Designing a Minibinder Against Ribosome-Binding Factor A

The target is ribosome-binding factor A from Sorangium cellulosum, a member of a bacterial family that helps the small ribosomal subunit mature. The site spans a helix near the target's C-terminus, a second helix bearing several basic residues, and neighboring strands and loops.

Target sequence: MSGVVKRATRVAERLREDLSNLLRDLRDPRIAGVLVSRVEITDDLQSAKVHVRHEFGAEDAAARRALLKGLEAASGRLRRDVARTMGLRVVPTLRFFYDEGPDAERRIEELLREIKDGSSGERS

The starting binder is a helical protein of 91 residues: SRLMAMKETLEMLAVFLKQAKREKDYELIQLINDAVDMIEELNEDEVKELLDVVKKAKRNPENALEVLKEGLPDYLDKMFPKMAARKAANQ

Backbone model:
Amino acid sequence: MSGVVKRATRVAERLREDLSNLLRDLRDPRIAGVLVSRVEITDDLQSAKVHVRHEFGAEDAAARRALLKGLEAASGRLRRDVARTMGLRVVPTLRFFYDEGPDAERRIEELLREIKDGSSGERS
Amino acid sequence: SRLMAMKETLEMLAVFLKQAKREKDYELIQLINDAVDMIEELNEDEVKELLDVVKKAKRNPENALEVLKEGLPDYLDKMFPKMAARKAANQ
């Protein structure tokens, strides 16, 4: 059994919890309402992919970009704070991704419907 | 045509999205979402290029998700700056 794989899973879950708490304390309005959906850590424990979304509904691309920019600006502080709460000497580099959730399937179906309707009434 | 390429691309992405969700491949889900978000803003050549990336994955069904995860980032990295430049030129 690889202890590294089990340890990475435990570190990822603890990181998700600690980041969730730390993000609630930040005052940056760009980060307001953020939820941490999940964290993925590389096997060497040097980087972490942090998936985030807004708590309230679907946001537009501008709001998603603002959230990611705010998190990027806070990343150094977040790494330092995580190092303290988790007791780690070296904290993984944090990379932030927006968690789109389930709405892409609906968007694809809407686009396909629009194309079919336009094709049926096709005009140059 | 642009619309035919869009239709074919979207149909394949829908299949891969369901598969990615079943496998809990959140990185690929995000990549597919990014492609879908921009597809209406792509010109005909750009849509056909995306279609080629997705077709390459479809032609290798046993490794389709991995092929797509290799091809989509390269495509998106090329397109995001172009989209930003287009929006800046329109302001």

All structures and binding effects here are predictions, not measurements, and may be mistaken. At the outset, the binder's first helix lays Leu3, Met6, Leu10 and Ala14 along a hydrophobic stripe formed by target Ile108, Leu111, Leu112 and Ile115. Each step alters the working design, meaning the best design so far, and is compared with it.

The first step combines L13M, Q30N and D37E. Binder Leu13 grazes target Ile108, Gln30 brushes target Tyr98 and Glu100, and Asp37 forms a salt bridge with target Arg64. Together, the substitutions are predicted to favor complex formation, and all three enter the working design. Met13 and Glu37 keep the old contacts, while Asn30 rests against target Tyr98 and hydrogen-bonds to its backbone and to Glu100. The shorter amide may fit better here, although this step cannot assign credit to any one substitution.

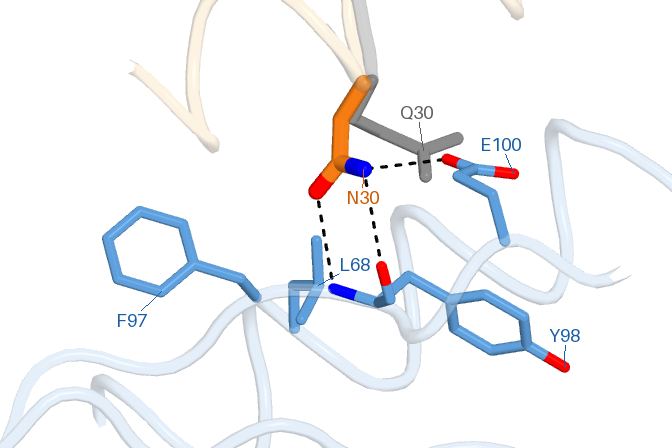
Q30N beside target Leu68, Phe97, Tyr98 and Glu100, with the old side chain gray, the new one orange and target residues blue. In every panel, a dashed line is a polar contact in that particular model; some don't hold up in repeat predictions, and the text doesn't count them.

Next, Y26E replaces a binder tyrosine that now hydrogen-bonds to target Glu40 and lies against target Lys49, His51 and Phe97. Modelled binding appears diminished, so tyrosine stays. The glutamate pairs with Lys49 and still touches Phe97, but brings negative charge close to target Glu40, and binder Asn30 loses its bond to target Glu100. Repulsion and the missing ring probably outweigh the new salt bridge.

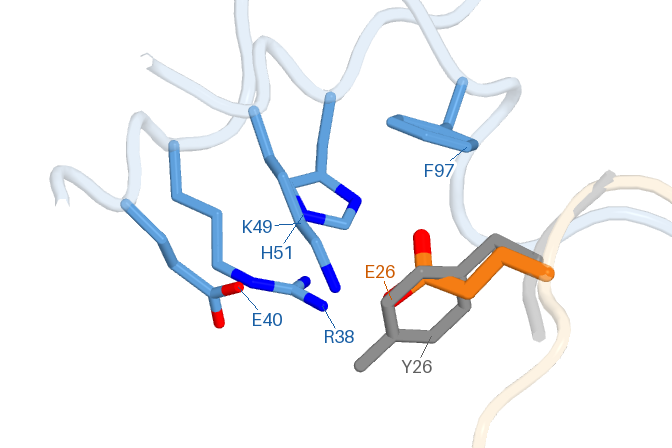
Y26E with target Arg38, Glu40, Lys49, His51 and Phe97.

E40Y changes the binder's own Glu40, which pairs with target Arg107, touches Leu111 and sits near the like-charged Glu114. According to the prediction, the binder is about as good at holding the target as before, and the substitution is not kept. Tyr40 retains only the Leu111 contact, so relief from repulsion may offset the lost salt bridge.

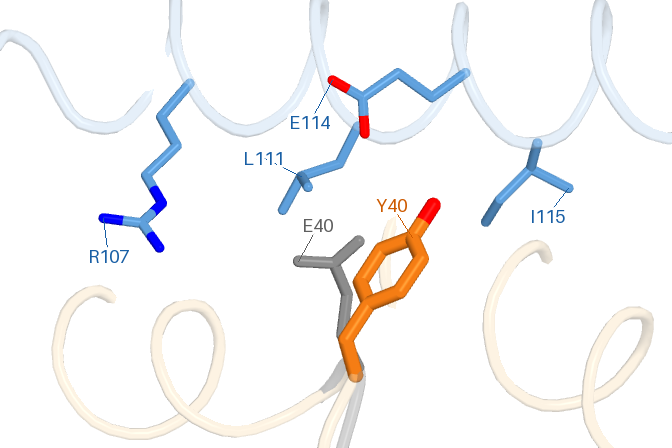
E40Y with target Arg107, Leu111, Glu114 and Ile115.

Y26Q, V36F and E40L revisit both positions and also replace binder Val36, which nestles against target Arg107 and Ile108. Introducing them greatly decreases predicted affinity, and they are discarded. The variant cannot be placed reliably on the target, so contacts offer no explanation. Loss of the tyrosine ring and crowding by phenylalanine are both possible causes.

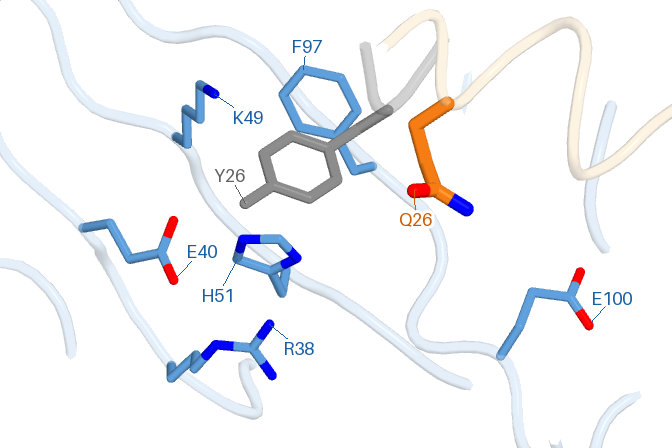
Y26Q with target residues including Glu40, Lys49, His51 and Phe97.

Y26G removes the side chain through which binder Tyr26 meets the target's strands. Relative to the working design, it is predicted to disfavor complex formation and is dropped. Glycine makes no lasting contact, the binder shifts, and its Asn30 loses its hydrogen bonds to the target. The ring likely helps position this part of the second helix.

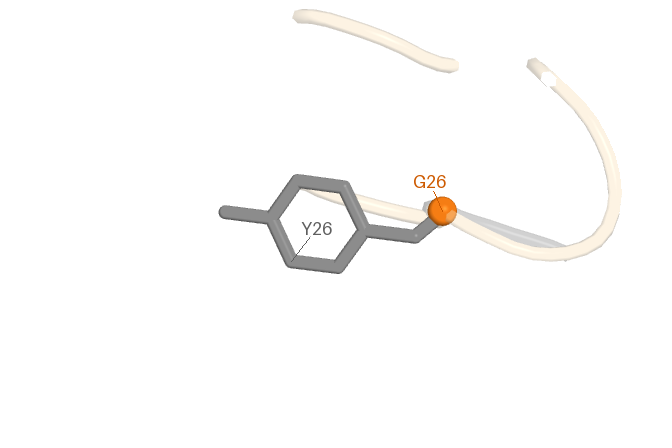
Y26G, with the old binder laid onto the new pose.

In the binder's fourth helix, F80I replaces a ring that leans on target Ala61 and Arg65. Computed binding appears enhanced, and Ile80 joins the working design. Isoleucine keeps both contacts and adds target Ala62. A compact, branched side chain may sit more snugly against these small alanines.

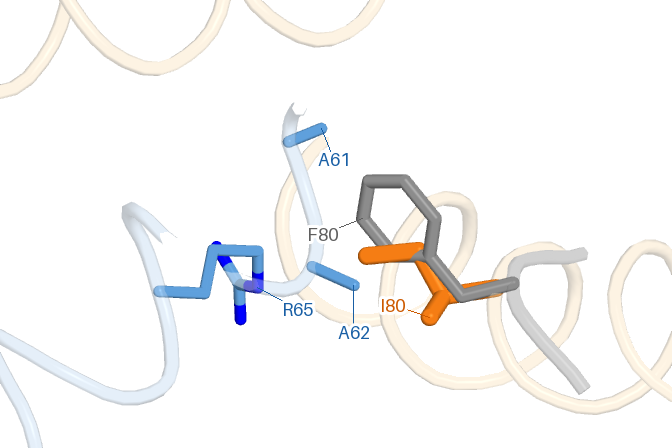
F80I with target Ala61, Ala62 and Arg65.

In the same helix, P73S replaces a proline that only skims target Arg65. The prediction makes the binder worse at holding the target, so proline remains. Serine skims Arg65 too, while binder Lys21 no longer packs against target Glu105. The local contacts do not explain the result, though proline's rigidity may help set the helix in place.

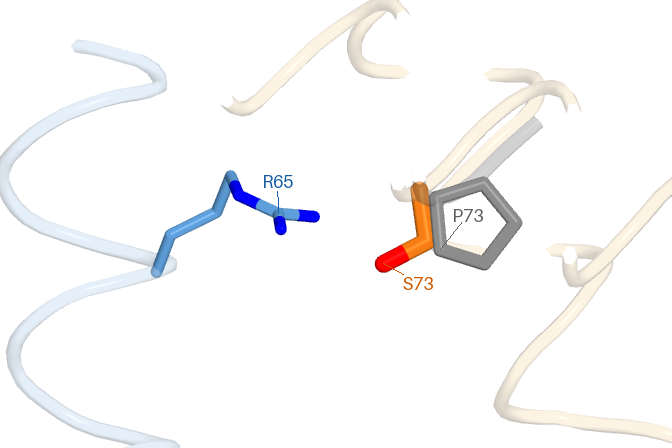
P73S with target Arg65.

The following step combines M12L, L28V and N30Q. Binder Met12 and Leu28 have no persistent target contact, whereas Asn30 bonds to the backbone of target Tyr98. Predicted affinity falls sharply, and none is kept. Leu12 and Val28 stay out of contact, and Gln30 merely brushes target Leu68, Phe97 and Tyr98, without the hydrogen bond. This fits a preference for the shorter amide, but the other substitutions could also disturb the binder's own packing.

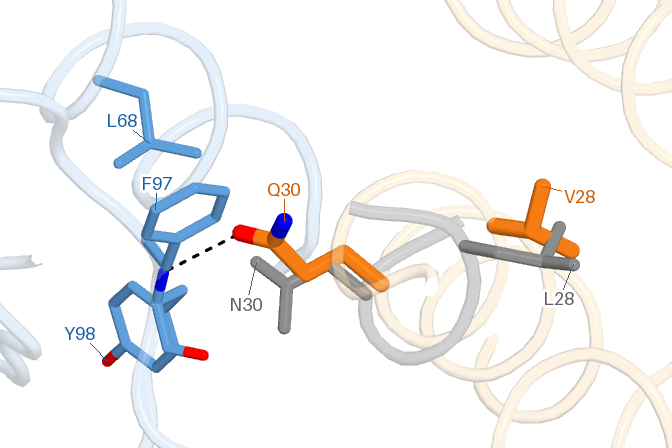
N30Q and L28V with target Leu68, Phe97 and Tyr98.

K21N alters a lysine in the binder's first helix that forms salt bridges with target Asp103 and Glu105. In the model it seems to strongly disfavor complex formation, and it is set aside. No dependable arrangement of the complex emerges. A short, neutral amide presumably cannot replace a long, positive side chain at this acidic patch.

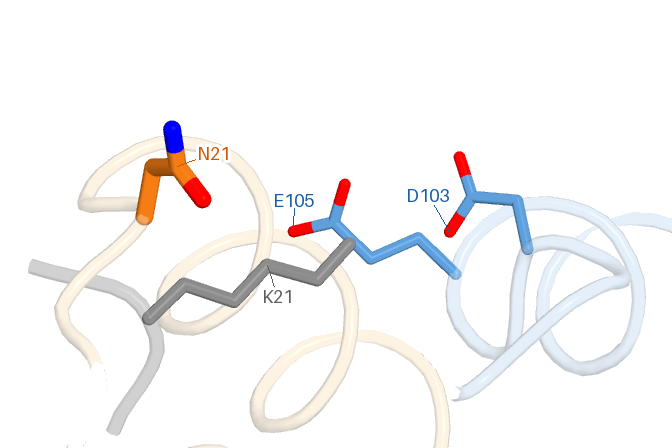
K21N laid onto the earlier pose, with target Asp103 and Glu105.

K87R changes a residue in the binder's fourth helix that has no regular partner on the target. Predicted binding appears diminished, so lysine stays. Arginine just reaches target Asp60, and packing between binder Lys21 and target Glu105 is lost. These small differences give no clear cause.

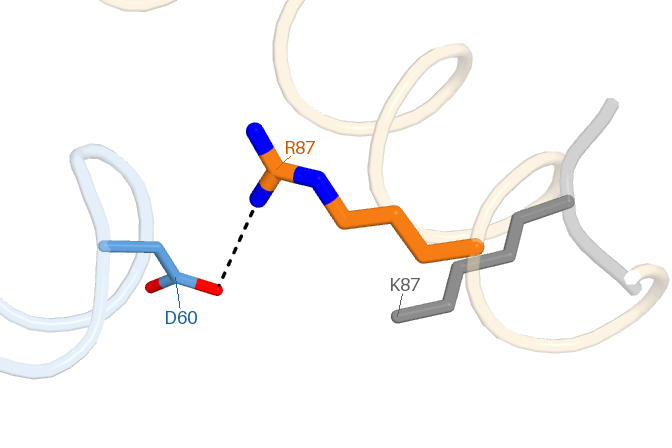
K87R with target Asp60.

D34E lengthens an acid in the binder's second helix that touches target Ala61 and pairs with Arg64. According to the prediction, the binder becomes much worse at holding the target, and aspartate is retained. Glu34 switches to target Arg65, while binder Glu37 ends up near the like-charged target Glu100. With charge unchanged, reach appears to matter: one extra methylene group redirects the salt bridge.

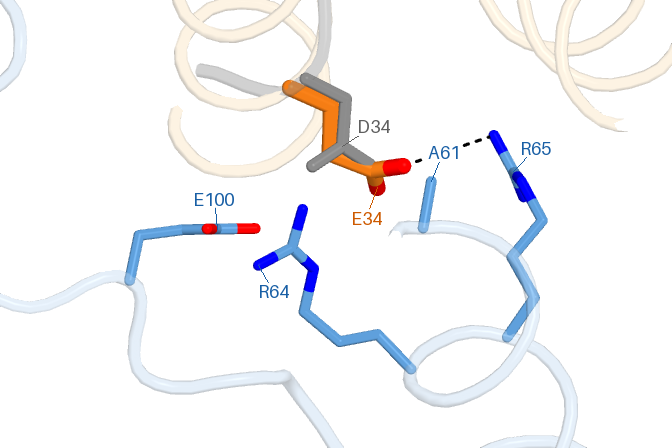
D34E with target Ala61, Arg64, Arg65 and Glu100.

Y26V puts a small hydrophobic residue where binder Tyr26 contacts target Glu40, Lys49, His51 and Phe97. It greatly decreases computed affinity and is not adopted. Valine finds no stable contact, suggesting that hydrophobicity cannot stand in for tyrosine's reach, flat ring and hydroxyl group.

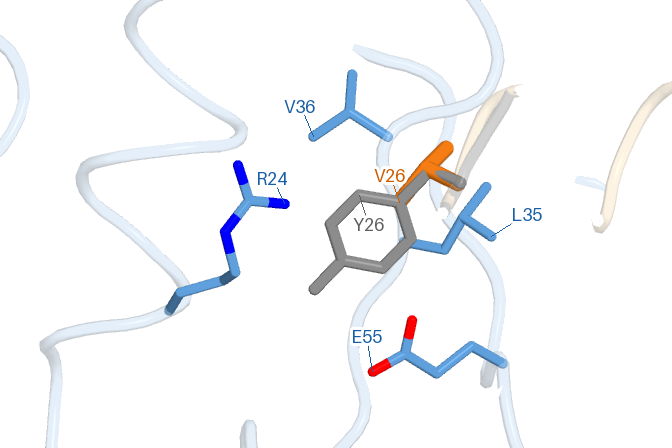
Y26V in the new pose, with target Arg24, Leu35, Val36 and Glu55.

D77R reverses the charge of a fourth-helix aspartate that bridges to target Arg65 and Lys69. It is predicted to strongly disfavor complex formation, and the working design stands. Arg77 has no steady partner, the binder moves, and its Tyr26 loses the bond to target Glu40 and the contact with His51. The basic patch probably repels the arginine.

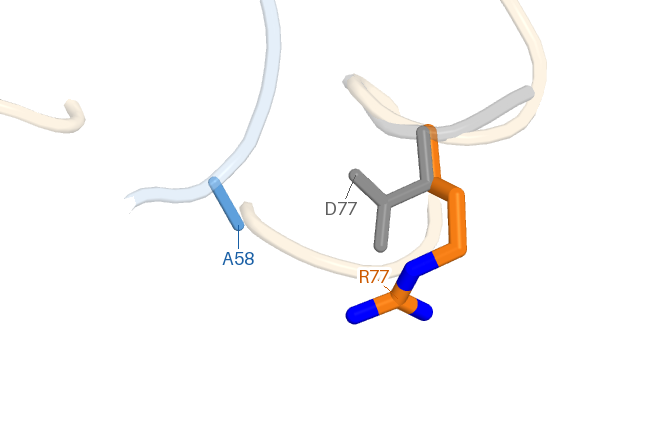
D77R in the new pose, with target Ala58.

D77K places lysine at that same position, again replacing the acid paired with target Arg65 and Lys69. Modelled binding appears greatly diminished, so Asp77 stays. Lysine also fails to engage the target, and binder Tyr26 again loses its hydrogen bond. Similar results from two different positive side chains point to charge as the likely cause.

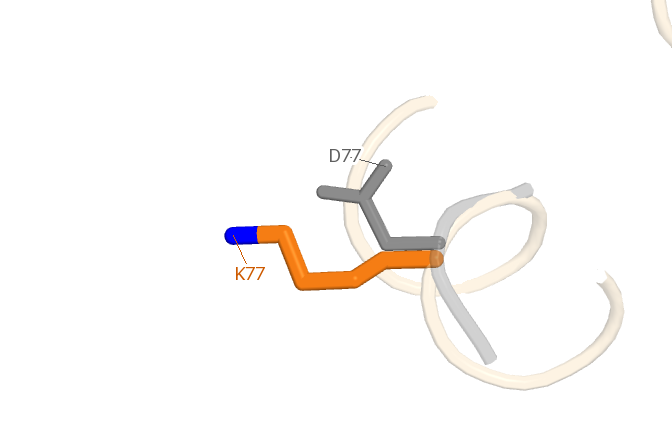
D77K, with the old binder laid onto the new pose.

N33W, L76D and I80M come together. Binder Asn33 touches target Ala104, Leu76 lies against target Arg65, and Ile80 covers target Ala61, Ala62 and Arg65. The variant is predicted to be far worse at holding the target and is discarded. Trp33 spreads over target Arg64, Asp103, Ala104 and Arg107, and Asp76 pairs with target Arg65 and Lys69, but Met80 loses contact and binder Tyr26 gives up its hydrogen bond. The new contacts apparently fail to repay those displaced, though no single substitution can be blamed.

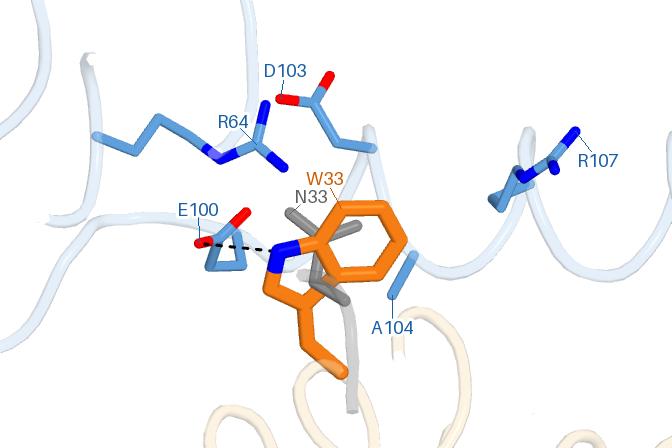
N33W with target Arg64, Glu100, Asp103, Ala104 and Arg107.

E37N neutralizes a second-helix glutamate paired with target Arg64. Introducing it decreases expected affinity, so glutamate remains. Asn37 only grazes target Arg64 and Arg107, and binder Asn33 slips off target Ala104. Both aspartate and glutamate form the salt bridge from this position, so the missing charge is the likely cost.

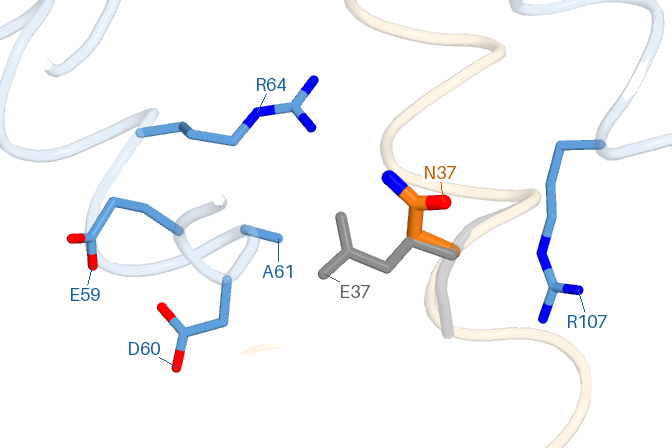
E37N with target Glu59, Asp60, Ala61, Arg64 and Arg107.

Y75F removes the hydroxyl from a fourth-helix tyrosine with no sustained target contact. It is predicted to favor complex formation and enters the working design. Phe75 makes no such contact either, and some packing by binder Lys18, Lys21 and Ile80 is lost. The contacts do not explain the gain, which might arise within the binder's own fold.

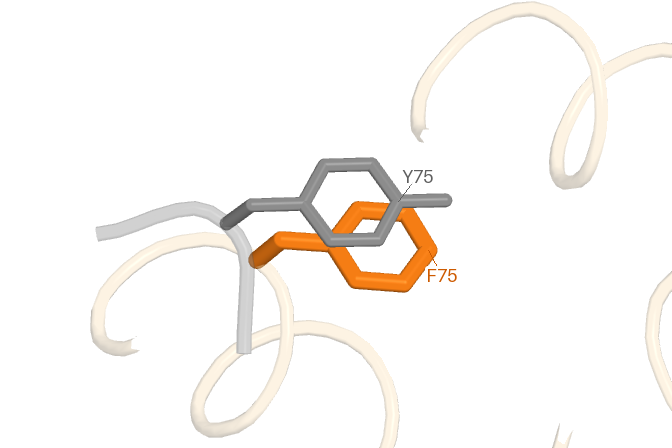
Y75F, with no target residue near enough to draw.

K7A trims a first-helix lysine that rests on target Ile115. Computed binding appears essentially unaffected, and lysine is kept. Alanine still touches Ile115, suggesting that this contact needs neither length nor charge.

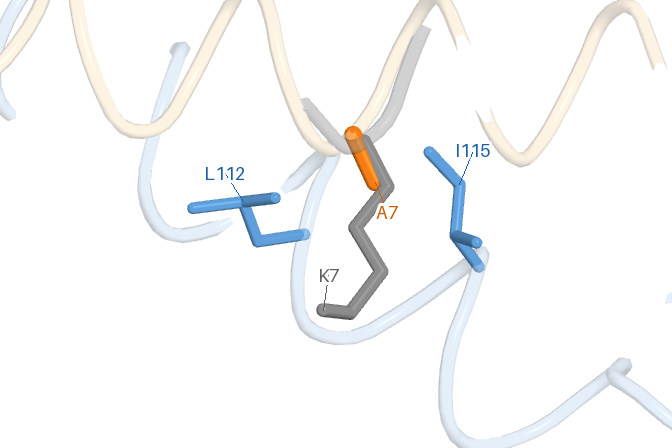
K7A with target Leu112 and Ile115.

The best design overall carries L13M, Q30N, D37E, Y75F and F80I. It is predicted to bind far better than the starting binder, with a confidently modelled interface.

Final sequence: SRLMAMKETLEMMAVFLKQAKREKDYELINLINDAVEMIEELNEDEVKELLDVVKKAKRNPENALEVLKEGLPDFLDKMIPKMAARKAANQ

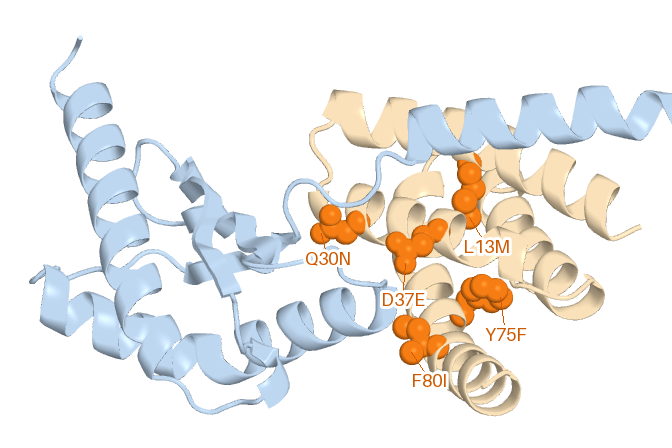
The final complex, with the target pale blue, the binder pale orange and side chains that differ from the start as orange spheres.

The predictions favor a binder that covers the target's hydrophobic stripe with nonpolar residues such as Leu10, Ala14 and Val36, although these were not tested individually. Against the target's strands they favor tyrosine at binder position 26 and, less certainly, asparagine at 30. Near target Ala62 they prefer isoleucine to phenylalanine at binder position 80, and away from close contact they favor the binder's Pro73 and Phe75.

The favored charges complement the target: binder Lys21 faces target Glu105, binder Asp34 and Glu37 share target Arg64, and binder Asp77 meets target Arg65 and Lys69. Binder positions 7 and 40 appear more tolerant. The predictions argue against removing the ring at 26, neutralizing 21 or 37, lengthening the acid at 34, or placing a positive charge at 77.